# Shaping a minibinder against BirA

The target is a bacterial protein annotated as the bifunctional ligase/repressor BirA, possibly just one domain of it. Its site is mostly helical, with hydrophobic, polar and charged side chains. All structures and outcomes here come from computation, with no measured affinities behind them.

Target sequence: MADSQSLRLVFCTAGVHDHITEYVAKRLQQEGYDAISPSMLNFLGTLDCGVNYGSEIARRLNVSRQMVAKTVKELCRVGYLEQVQAKGKQKQIVFTASGEALMSRVRHLLVQLDEVLCKRLGEATLNETLSTLEAIQALLSPEL

Starting binder: STYYALKKLIEEFFEEIKKAKSKEEKEKVKKKYKKKLKEIEEKNDDFSKAGLIQTVKWAIDAQ

Predicted complex (target, then binder):
């Protein structure tokens, strides 16, 4: 591993996030959600329950608006999202009923993962780890 | 996956850069790994990894 604790932190947090996404995607695919990839789950995880806009999604994911549009188009094609009549220049992106059901299933899978993590690591250890990560986020906040 | 490819790449980079004795040797190692990183970036289809790829670019350049 690199000699930098901060570089290790970047890789560890990215790795944990990656493995959680892979866990959920694999379980969804086993349940018949064949069109769902880890990349699509990361995208869906940035959406609000109500109305979303492509420019805001692009900012959150740090990717081009063109790539957001491509992903939205595919998720619309498979039936999890729809684009509705725009106010002004941007179309509004919302979950379909099937998309809401998918995200409800994602939430259940995360609860199941919580149980696995707590059983293997212990709830106190997991909570201390989360608290430390939250403290690091606060220390690095631009509001300082 | 892109995560594992990046992890392997950066670990190998640091092992090789430690062995470099001269500025010229360090630049050759950096060029080698920037080329390998570009190949990973070109194959990557998961945009959630864009930040990690950029972090690796900066880590190589910092040596």
């Amino acid at each position: 591993m690199a000699d930098s604790q901060s570089l290790r932190l970047v890789f560890c947090t990215a790795g944990v996030h990656d493995h959680i996404t892979e866990y959920v995607a694999k379980r969804l695919q086993q349940e018949g959600y064949d069109a769902i990839s880890p990349s699509m789950l990361n995208f869906l995880g940035t959406l609000d329950c109500g109305v979303n806009y492509g420019s805001e999604i692009a900012r959150r994911l740090n990717v081009s608006r063109q790539m957001v549009a491509k992903t939205v188009k595919e998720l619309c094609r498979v039936g999890y999202l729809e684009q509705v009549q725009a106010k002004g220049k941007q179309k509004q992106i919302v979950f379909t009923a099937s998309g809401e059901a998918l995200m409800s299933r994602v939430r259940h899978l995360l609860v199941q993962l919580d149980e696995v993590l707590c059983k293997r690591l212990g709830e106190a250890t997991l909570n201390e780890t989360l608290s430390t990560l939250e403290a690091i986020q606060a220390l690095l906040s631009p509001e300082l | 996956s892109t995560y594992y490819a990046l992890k392997k790449l950066i670990e190998e980079f640091f092992e090789e850069i430690k062995k470099a004795k001269s500025k010229e040797e360090k630049e050759k190692v950096k060029k080698k790994y920037k080329k390998k990183l570009k190949e990973i970036e070109e194959k990557n289809d998961d945009f959630s990894k864009a930040g990690l790829i950029q972090t690796v670019k900066w880590a190589i350049d910092a040596q």

The 63-residue binder meets the target through its first helix, its third helix and the loop before the third. Each design is built on, and compared with, the best so far: the baseline.

## p.Phe14Leu

Phe14, in the binder's first helix, rests against target Ala2 and Leu7. How does p.Phe14Leu rate? Neutral for binding, most likely. Leucine only grazes target Met1 and Leu7, so the ring's packing seems to add little. Phe14 stays.

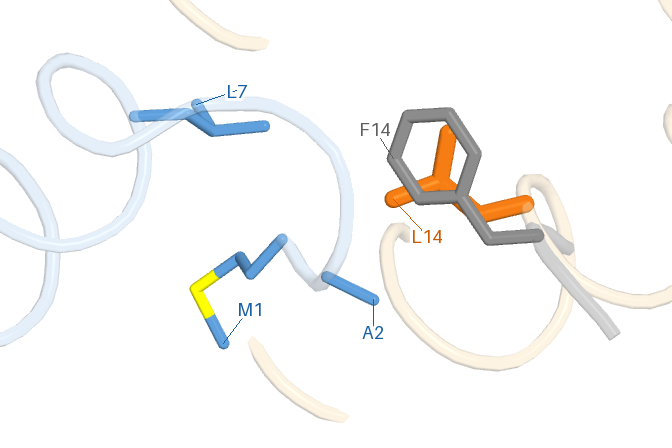
The p.Phe14Leu substitution near target Met1, Ala2 and Leu7, with the old side chain gray, the new one orange and target residues blue. Each close-up shows one of several predicted models, with close polar atoms joined by dashes; the text follows the consensus of the predictions, so the two can differ.

## p.Asp46Ala + p.Leu52Phe

The binder's loop residue Asp46 touches target Ser39 and lies near the like-charged Asp18, while third-helix Leu52 contacts target Phe11 and Ala14. Is this variant going to bind worse? Yes, the prediction is worse, and no reliable pose emerges. Either lost polarity or added bulk could be responsible.

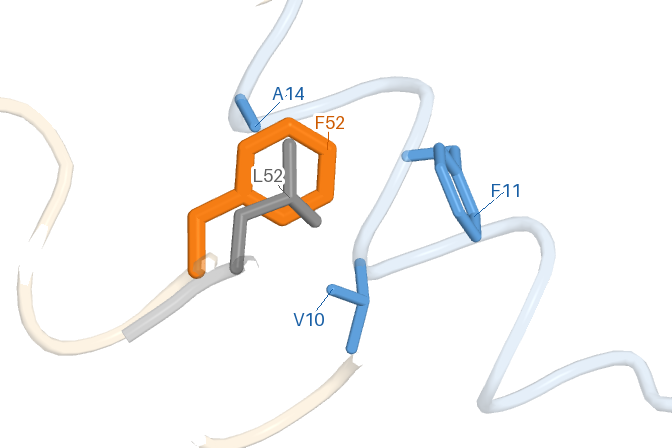
The p.Leu52Phe substitution beside target Val10, Phe11 and Ala14.

## p.Lys7Tyr

Lys7, on the binder's first helix, lies against target Phe11. Would tyrosine hold on more firmly? No, about as firmly as before, by prediction. It keeps that contact and reaches target Met1, but lysine's hydrocarbon stem may already supply enough packing. The baseline keeps Lys7.

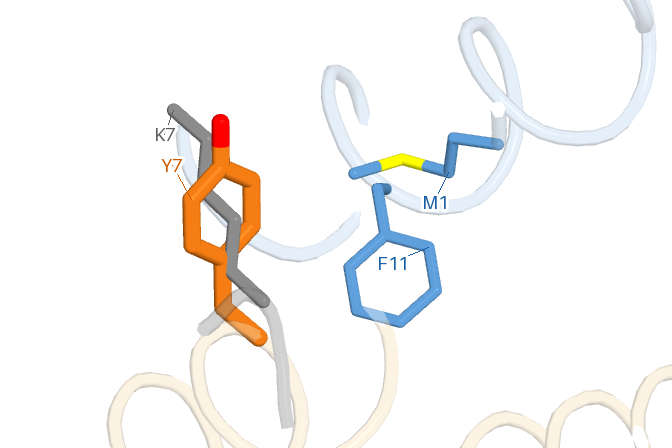
The p.Lys7Tyr substitution with target Met1 and Phe11.

## p.Glu11Ser

Glu11, in the same binder helix, just brushes target Met1. What's the likely effect of p.Glu11Ser? Likely no real change in binding. Serine makes no lasting contact, as fits a peripheral position, though binder Tyr3 now touches target Asp18. The substitution is set aside.

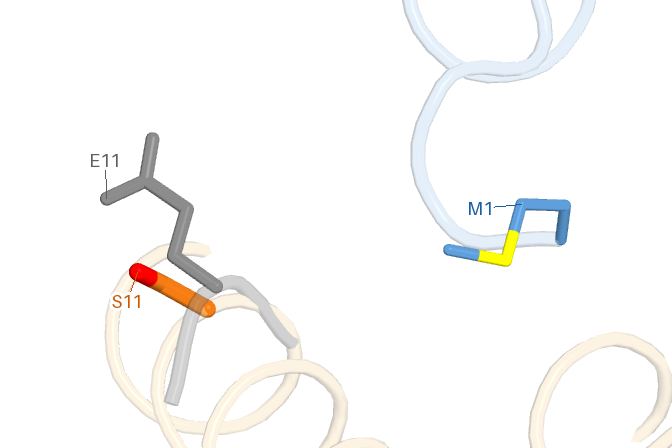
The p.Glu11Ser substitution near target Met1.

## p.Lys49Arg

Lys49, on the binder's third helix, packs against target Asp18 and forms a salt bridge with it. If the baseline acquires p.Lys49Arg, which way does binding move? Downward, most likely, and the pose becomes uncertain. The charge is preserved, so arginine's broader tip may be the poor fit.

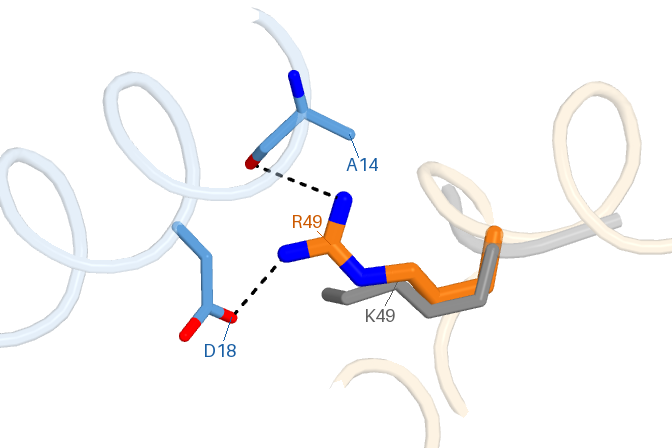
The p.Lys49Arg substitution beside target Ala14 and Asp18.

## p.Tyr4His

Tyr4, early in the binder's first helix, hydrogen-bonds to target His19. How does predicted affinity change with p.Tyr4His? It rises, and this becomes the baseline.

His4 has no consistent target contact, so the gain may be indirect. Binder Tyr3 loses its hydrogen bond to the target Phe11 backbone but meets Asp18, binder Phe47 reaches target Asn42, and binder Asp46 no longer sits near target Asp18. The smaller ring may let the binder settle differently, easing that repulsion.

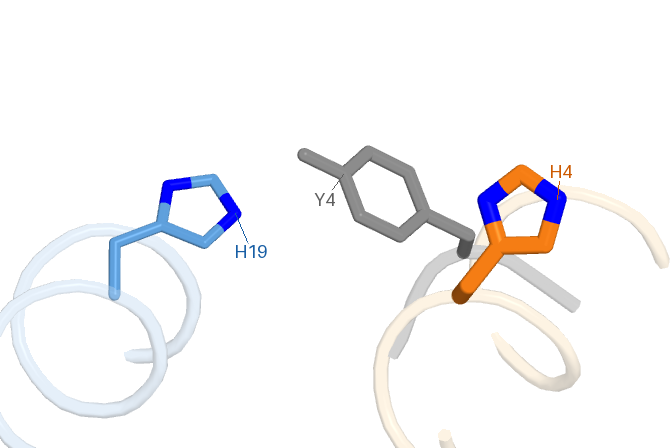
The p.Tyr4His substitution near target His19.

## p.Phe47Ile

Phe47, at the start of the binder's third helix, spreads across target Asn42, Phe43, Thr46, Leu61, Val63 and Met67. How does p.Phe47Ile rate? Beneficial for binding, most likely, and it joins His4 in the baseline.

Isoleucine contacts target Phe43, Val63, Met67 and Val68, all hydrophobic, while binder Lys49 stops packing against target Asp18. A compact, branched side chain may fit this patch better than a flat ring.

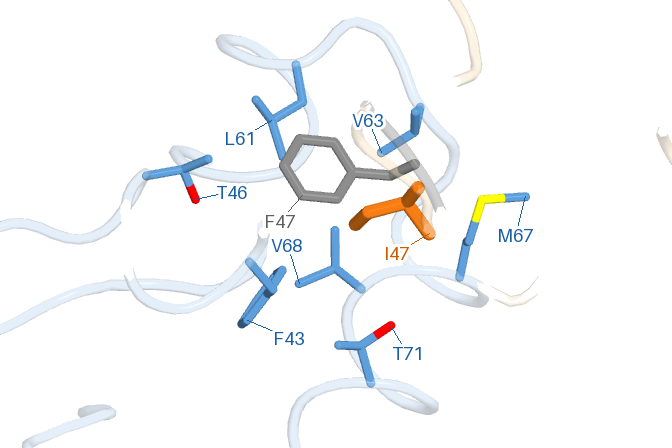
The p.Phe47Ile substitution among target Phe43, Thr46, Leu61, Val63, Met67 and Val68.

## p.Tyr3Gln

Tyr3, on the binder's first helix, covers target Phe11, Ala14, Gly15 and Asp18. Is p.Tyr3Gln going to bind worse? Yes, far worse in the prediction, with no dependable pose. Alanine and glycine leave a shallow surface that a ring can lie on, and flexible, polar glutamine probably cannot cover it as well.

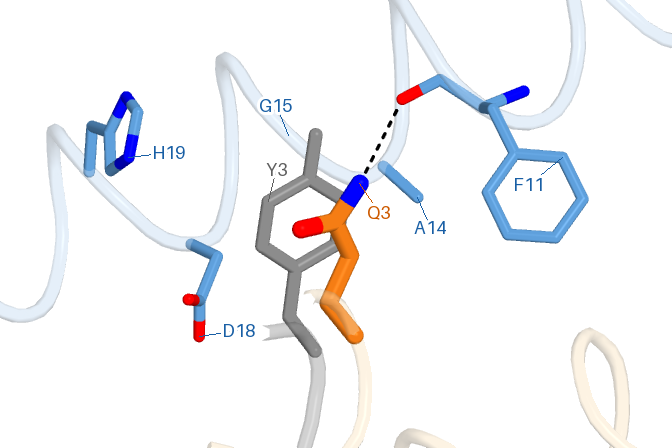
The p.Tyr3Gln substitution beside target Phe11, Ala14, Gly15 and Asp18.

## p.Asp46Ile

The binder's Asp46 now sits against target Ser39 and Asn42, hydrogen-bonding to the latter. Would isoleucine grip more firmly? No, the predicted grip is far weaker and the placement unreliable. Isoleucine's side chain cannot make that bond, and its branching may also disturb the loop.

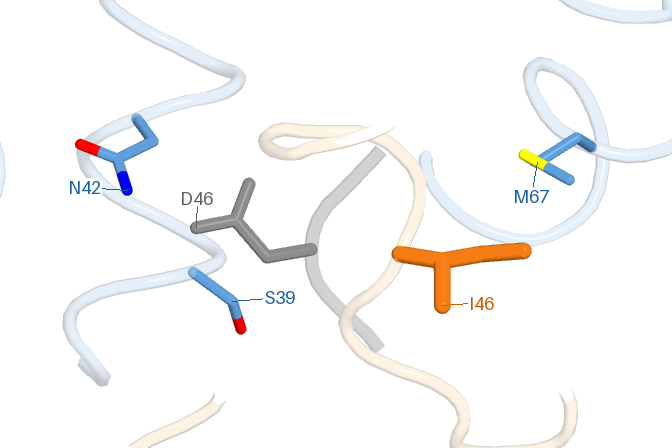
The p.Asp46Ile variant laid onto the earlier design's pose, with target Ser39, Asn42 and Met67.

## p.Ile10Trp + p.Val56Met

The binder's first-helix Ile10 touches target Met1 and Phe11, and third-helix Val56 also meets Phe11. What's the likely effect of enlarging both? Likely a large loss in binding.

Trp10 reaches target Ala2, Leu7 and Phe11, and Met56 stays on Phe11. Binder Thr55 and Ala59 pick up target Val10 and Leu7, respectively, while binder Phe14 loses Leu7. Crowding is plausible, but neither substitution can be singled out.

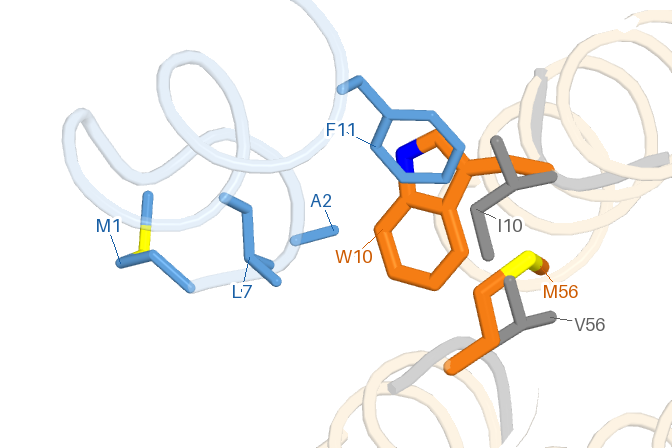
The p.Ile10Trp + p.Val56Met substitutions around target Met1, Ala2, Leu7 and Phe11.

## p.Ile10Met

If the binder's Ile10, lying against target Met1 and Phe11, becomes methionine, where does binding go? Probably nowhere. Met10 loses Met1 but retains Phe11, suggesting that a flexible hydrophobic chain can do the same job. Ile10 remains.

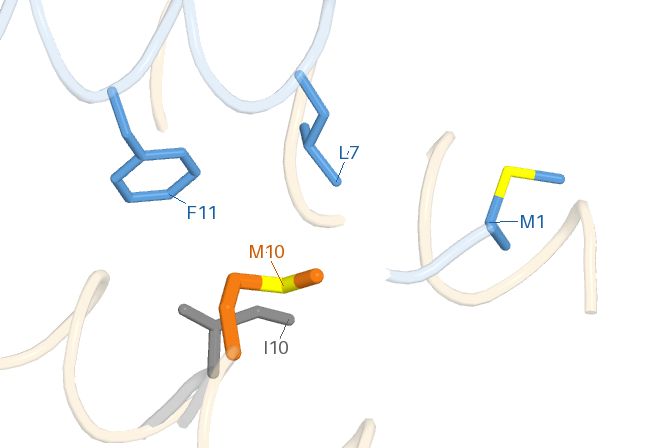
The p.Ile10Met substitution with target Met1, Leu7 and Phe11.

## p.Tyr3Lys

The binder's Tyr3 lies over target Phe11, Ala14, Gly15 and the acidic Asp18. How does predicted affinity respond to p.Tyr3Lys? It falls sharply, and the pose is unresolved. Any attraction to Asp18 apparently cannot make up for the missing ring.

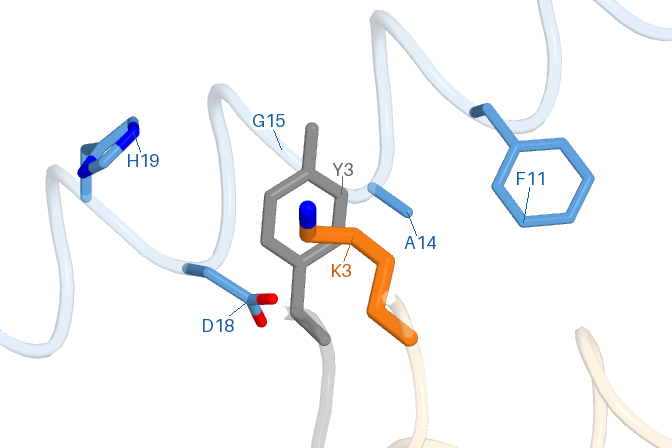
The p.Tyr3Lys substitution beside target Phe11, Ala14, Gly15 and Asp18.

## p.Tyr3Arg + p.Val56Trp

Binder Tyr3 and Val56 both touch target Phe11, from different helices. How do arginine and tryptophan rate in their places? Very harmful to binding, most likely, with no trustworthy pose. This fits the other losses of Tyr3, although tryptophan's bulk could also contribute.

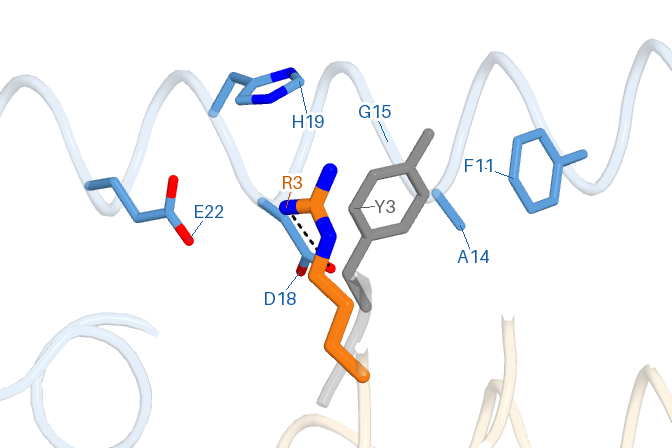
The p.Tyr3Arg substitution near target Phe11, Ala14, Gly15, Asp18 and Glu22.

## p.Asp45Ile + p.Asp46Ser

In the binder's loop, Asp45 skims target Ser39, while Asp46 touches Ser39 and bonds to target Asn42. Is this variant going to bind worse? Yes, it is predicted to be much worse and cannot be placed with confidence. Serine may be too short to replace Asp46, but the isoleucine could matter too.

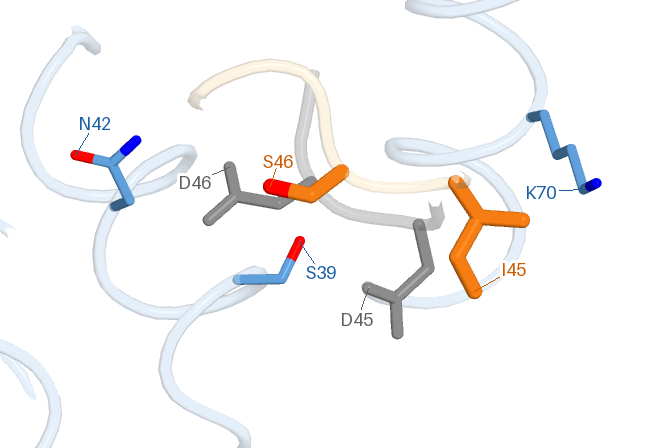
The p.Asp45Ile + p.Asp46Ser substitutions near target Ser39, Asn42 and Lys70.

## p.Leu6Phe

Leu6, in the binder's first helix, leans on target Phe11. Would phenylalanine hold more firmly? No, the computed hold is about the same, so Leu6 stays.

The ring hardly meets Phe11. Elsewhere, binder Asp45 hydrogen-bonds to target Ser39, and binder Thr55 and Ala59 reach target Val10 and Leu7, perhaps offsetting the lost packing.

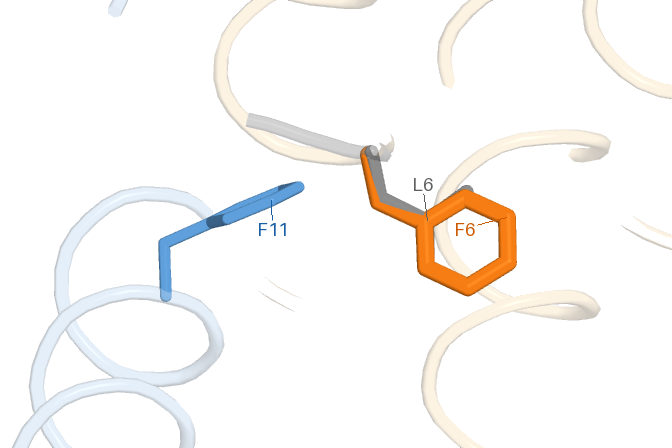
The p.Leu6Phe substitution beside target Phe11.

## p.Ser48Thr + p.Ala50Ser

On the binder's third helix, Ser48 contacts target Asn42 and Ala50 grazes target Val63. What's the likely effect of this pair? Likely a large gain in binding, and both enter the baseline.

Thr48 stays against Asn42, while Ser50 hydrogen-bonds to the backbone of target Leu61. Threonine's extra methyl may tighten the fit and serine's hydroxyl may anchor the helix, but this design cannot divide the credit.

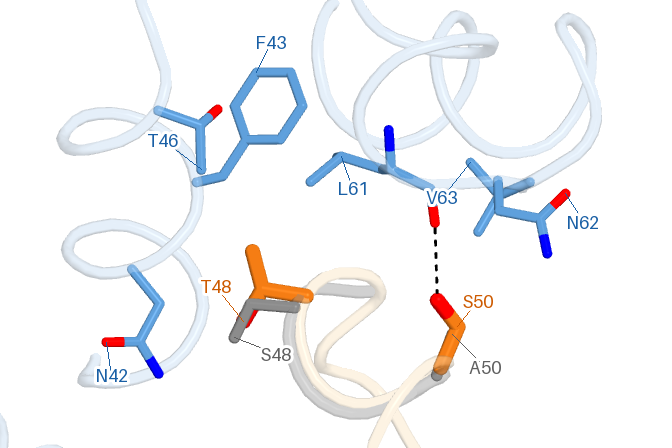
The p.Ser48Thr + p.Ala50Ser substitutions with target Asn42, Phe43, Thr46, Leu61 and Val63.

## p.Ile10Leu + p.Thr48Ser

Binder Ile10 touches target Met1 and Phe11, and Thr48 rests on target Asn42. If the baseline takes leucine and serine there, which way does binding move? Steeply downward, most likely.

Both keep their partners, Leu10 adds target Leu7, and binder Ile47 adds target Val63, so the contacts don't explain the drop. Ser50 is still present, hinting that Thr48 matters, though Leu10 could be the cause.

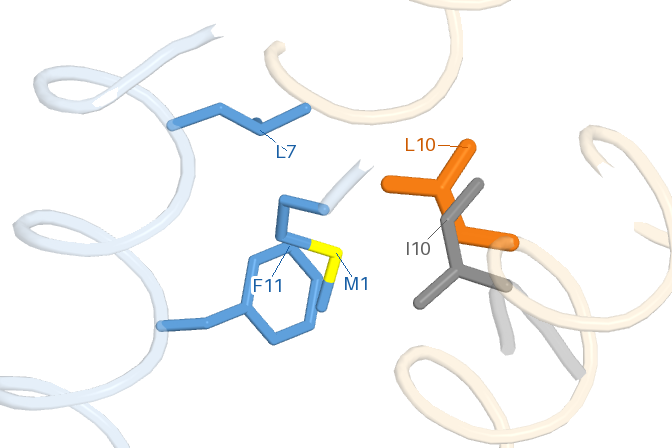
The p.Ile10Leu substitution with target Met1, Leu7 and Phe11.

## p.Ile47Pro

The binder's Ile47 now nestles among target Phe43, Leu61, Met67 and Val68. What happens to predicted affinity with p.Ile47Pro? It falls. Proline keeps Phe43 and Met67 and meets Val63, but loses Leu61 and Val68. Its short, rigid ring probably fills the patch less well.

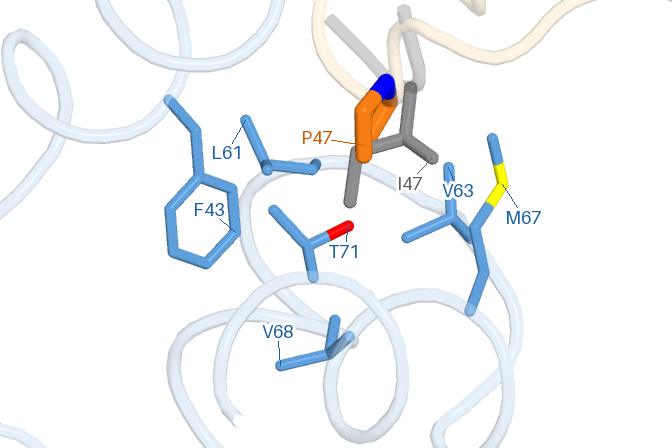
The p.Ile47Pro substitution among target Phe43, Leu61, Val63, Met67 and Val68.

## p.Asp46Glu

The binder's Asp46 still contacts target Ser39 and hydrogen-bonds to target Asn42. How does p.Asp46Glu rate? Very harmful to binding, most likely.

Glutamate loses both partners and ends up near the like-charged target Asp18. Binder Lys49 bridges to Asp18 and binder Ile47 gains target Val63, without rescuing the design. Aspartate's length seems to matter, since keeping the charge is not enough.

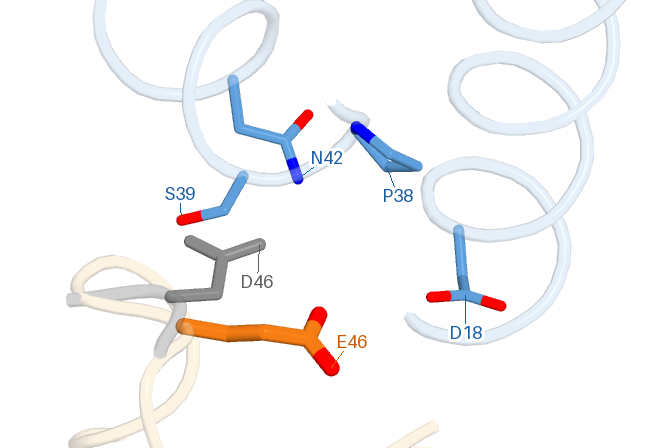
The p.Asp46Glu substitution near target Asp18, Pro38, Ser39 and Asn42.

## The best design

The best design carries p.Tyr4His + p.Phe47Ile + p.Ser48Thr + p.Ala50Ser and is predicted to bind far better than the start. In its confidently modelled interface, binder His4 rests against target His19, and binder Asp45 hydrogen-bonds to target Ser39.

Final sequence: STYHALKKLIEEFFEEIKKAKSKEEKEKVKKKYKKKLKEIEEKNDDITKSGLIQTVKWAIDAQ

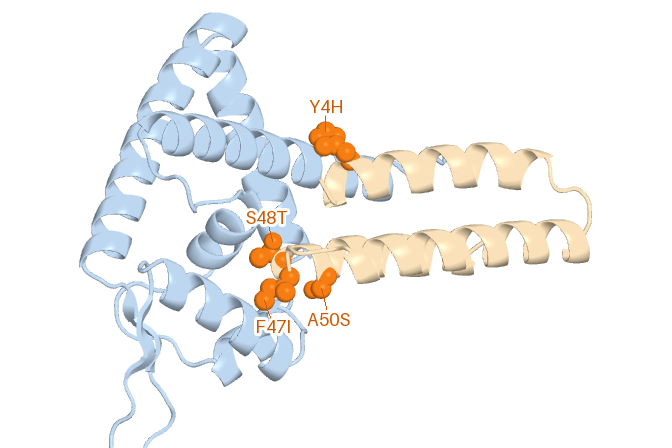
The whole final complex, with the target pale blue, the binder pale orange and side chains that differ from the start as orange spheres.

## What this target wants

The predictions favor a ring at binder position 3, with tyrosine covering target Ala14, Gly15 and Asp18, and histidine over tyrosine at position 4. Around target Phe11, they support moderately sized hydrophobic side chains such as binder Ile10, Leu52 and Val56. Binder positions 6, 7, 11 and 14 each tolerate the one alternative tried.

Across the site, they favor binder Asp46 bonding to target Asn42, and a branched Ile47 in the hydrophobic patch around target Phe43 and Met67. Binder Thr48 and Ser50 are best kept together, against target Asn42 and the Leu61 backbone.

They argue against glutamine or basic residues at binder position 3, replacing Asp46 even with glutamate, proline at 47, arginine at 49, and enlarging positions 10 and 56 together.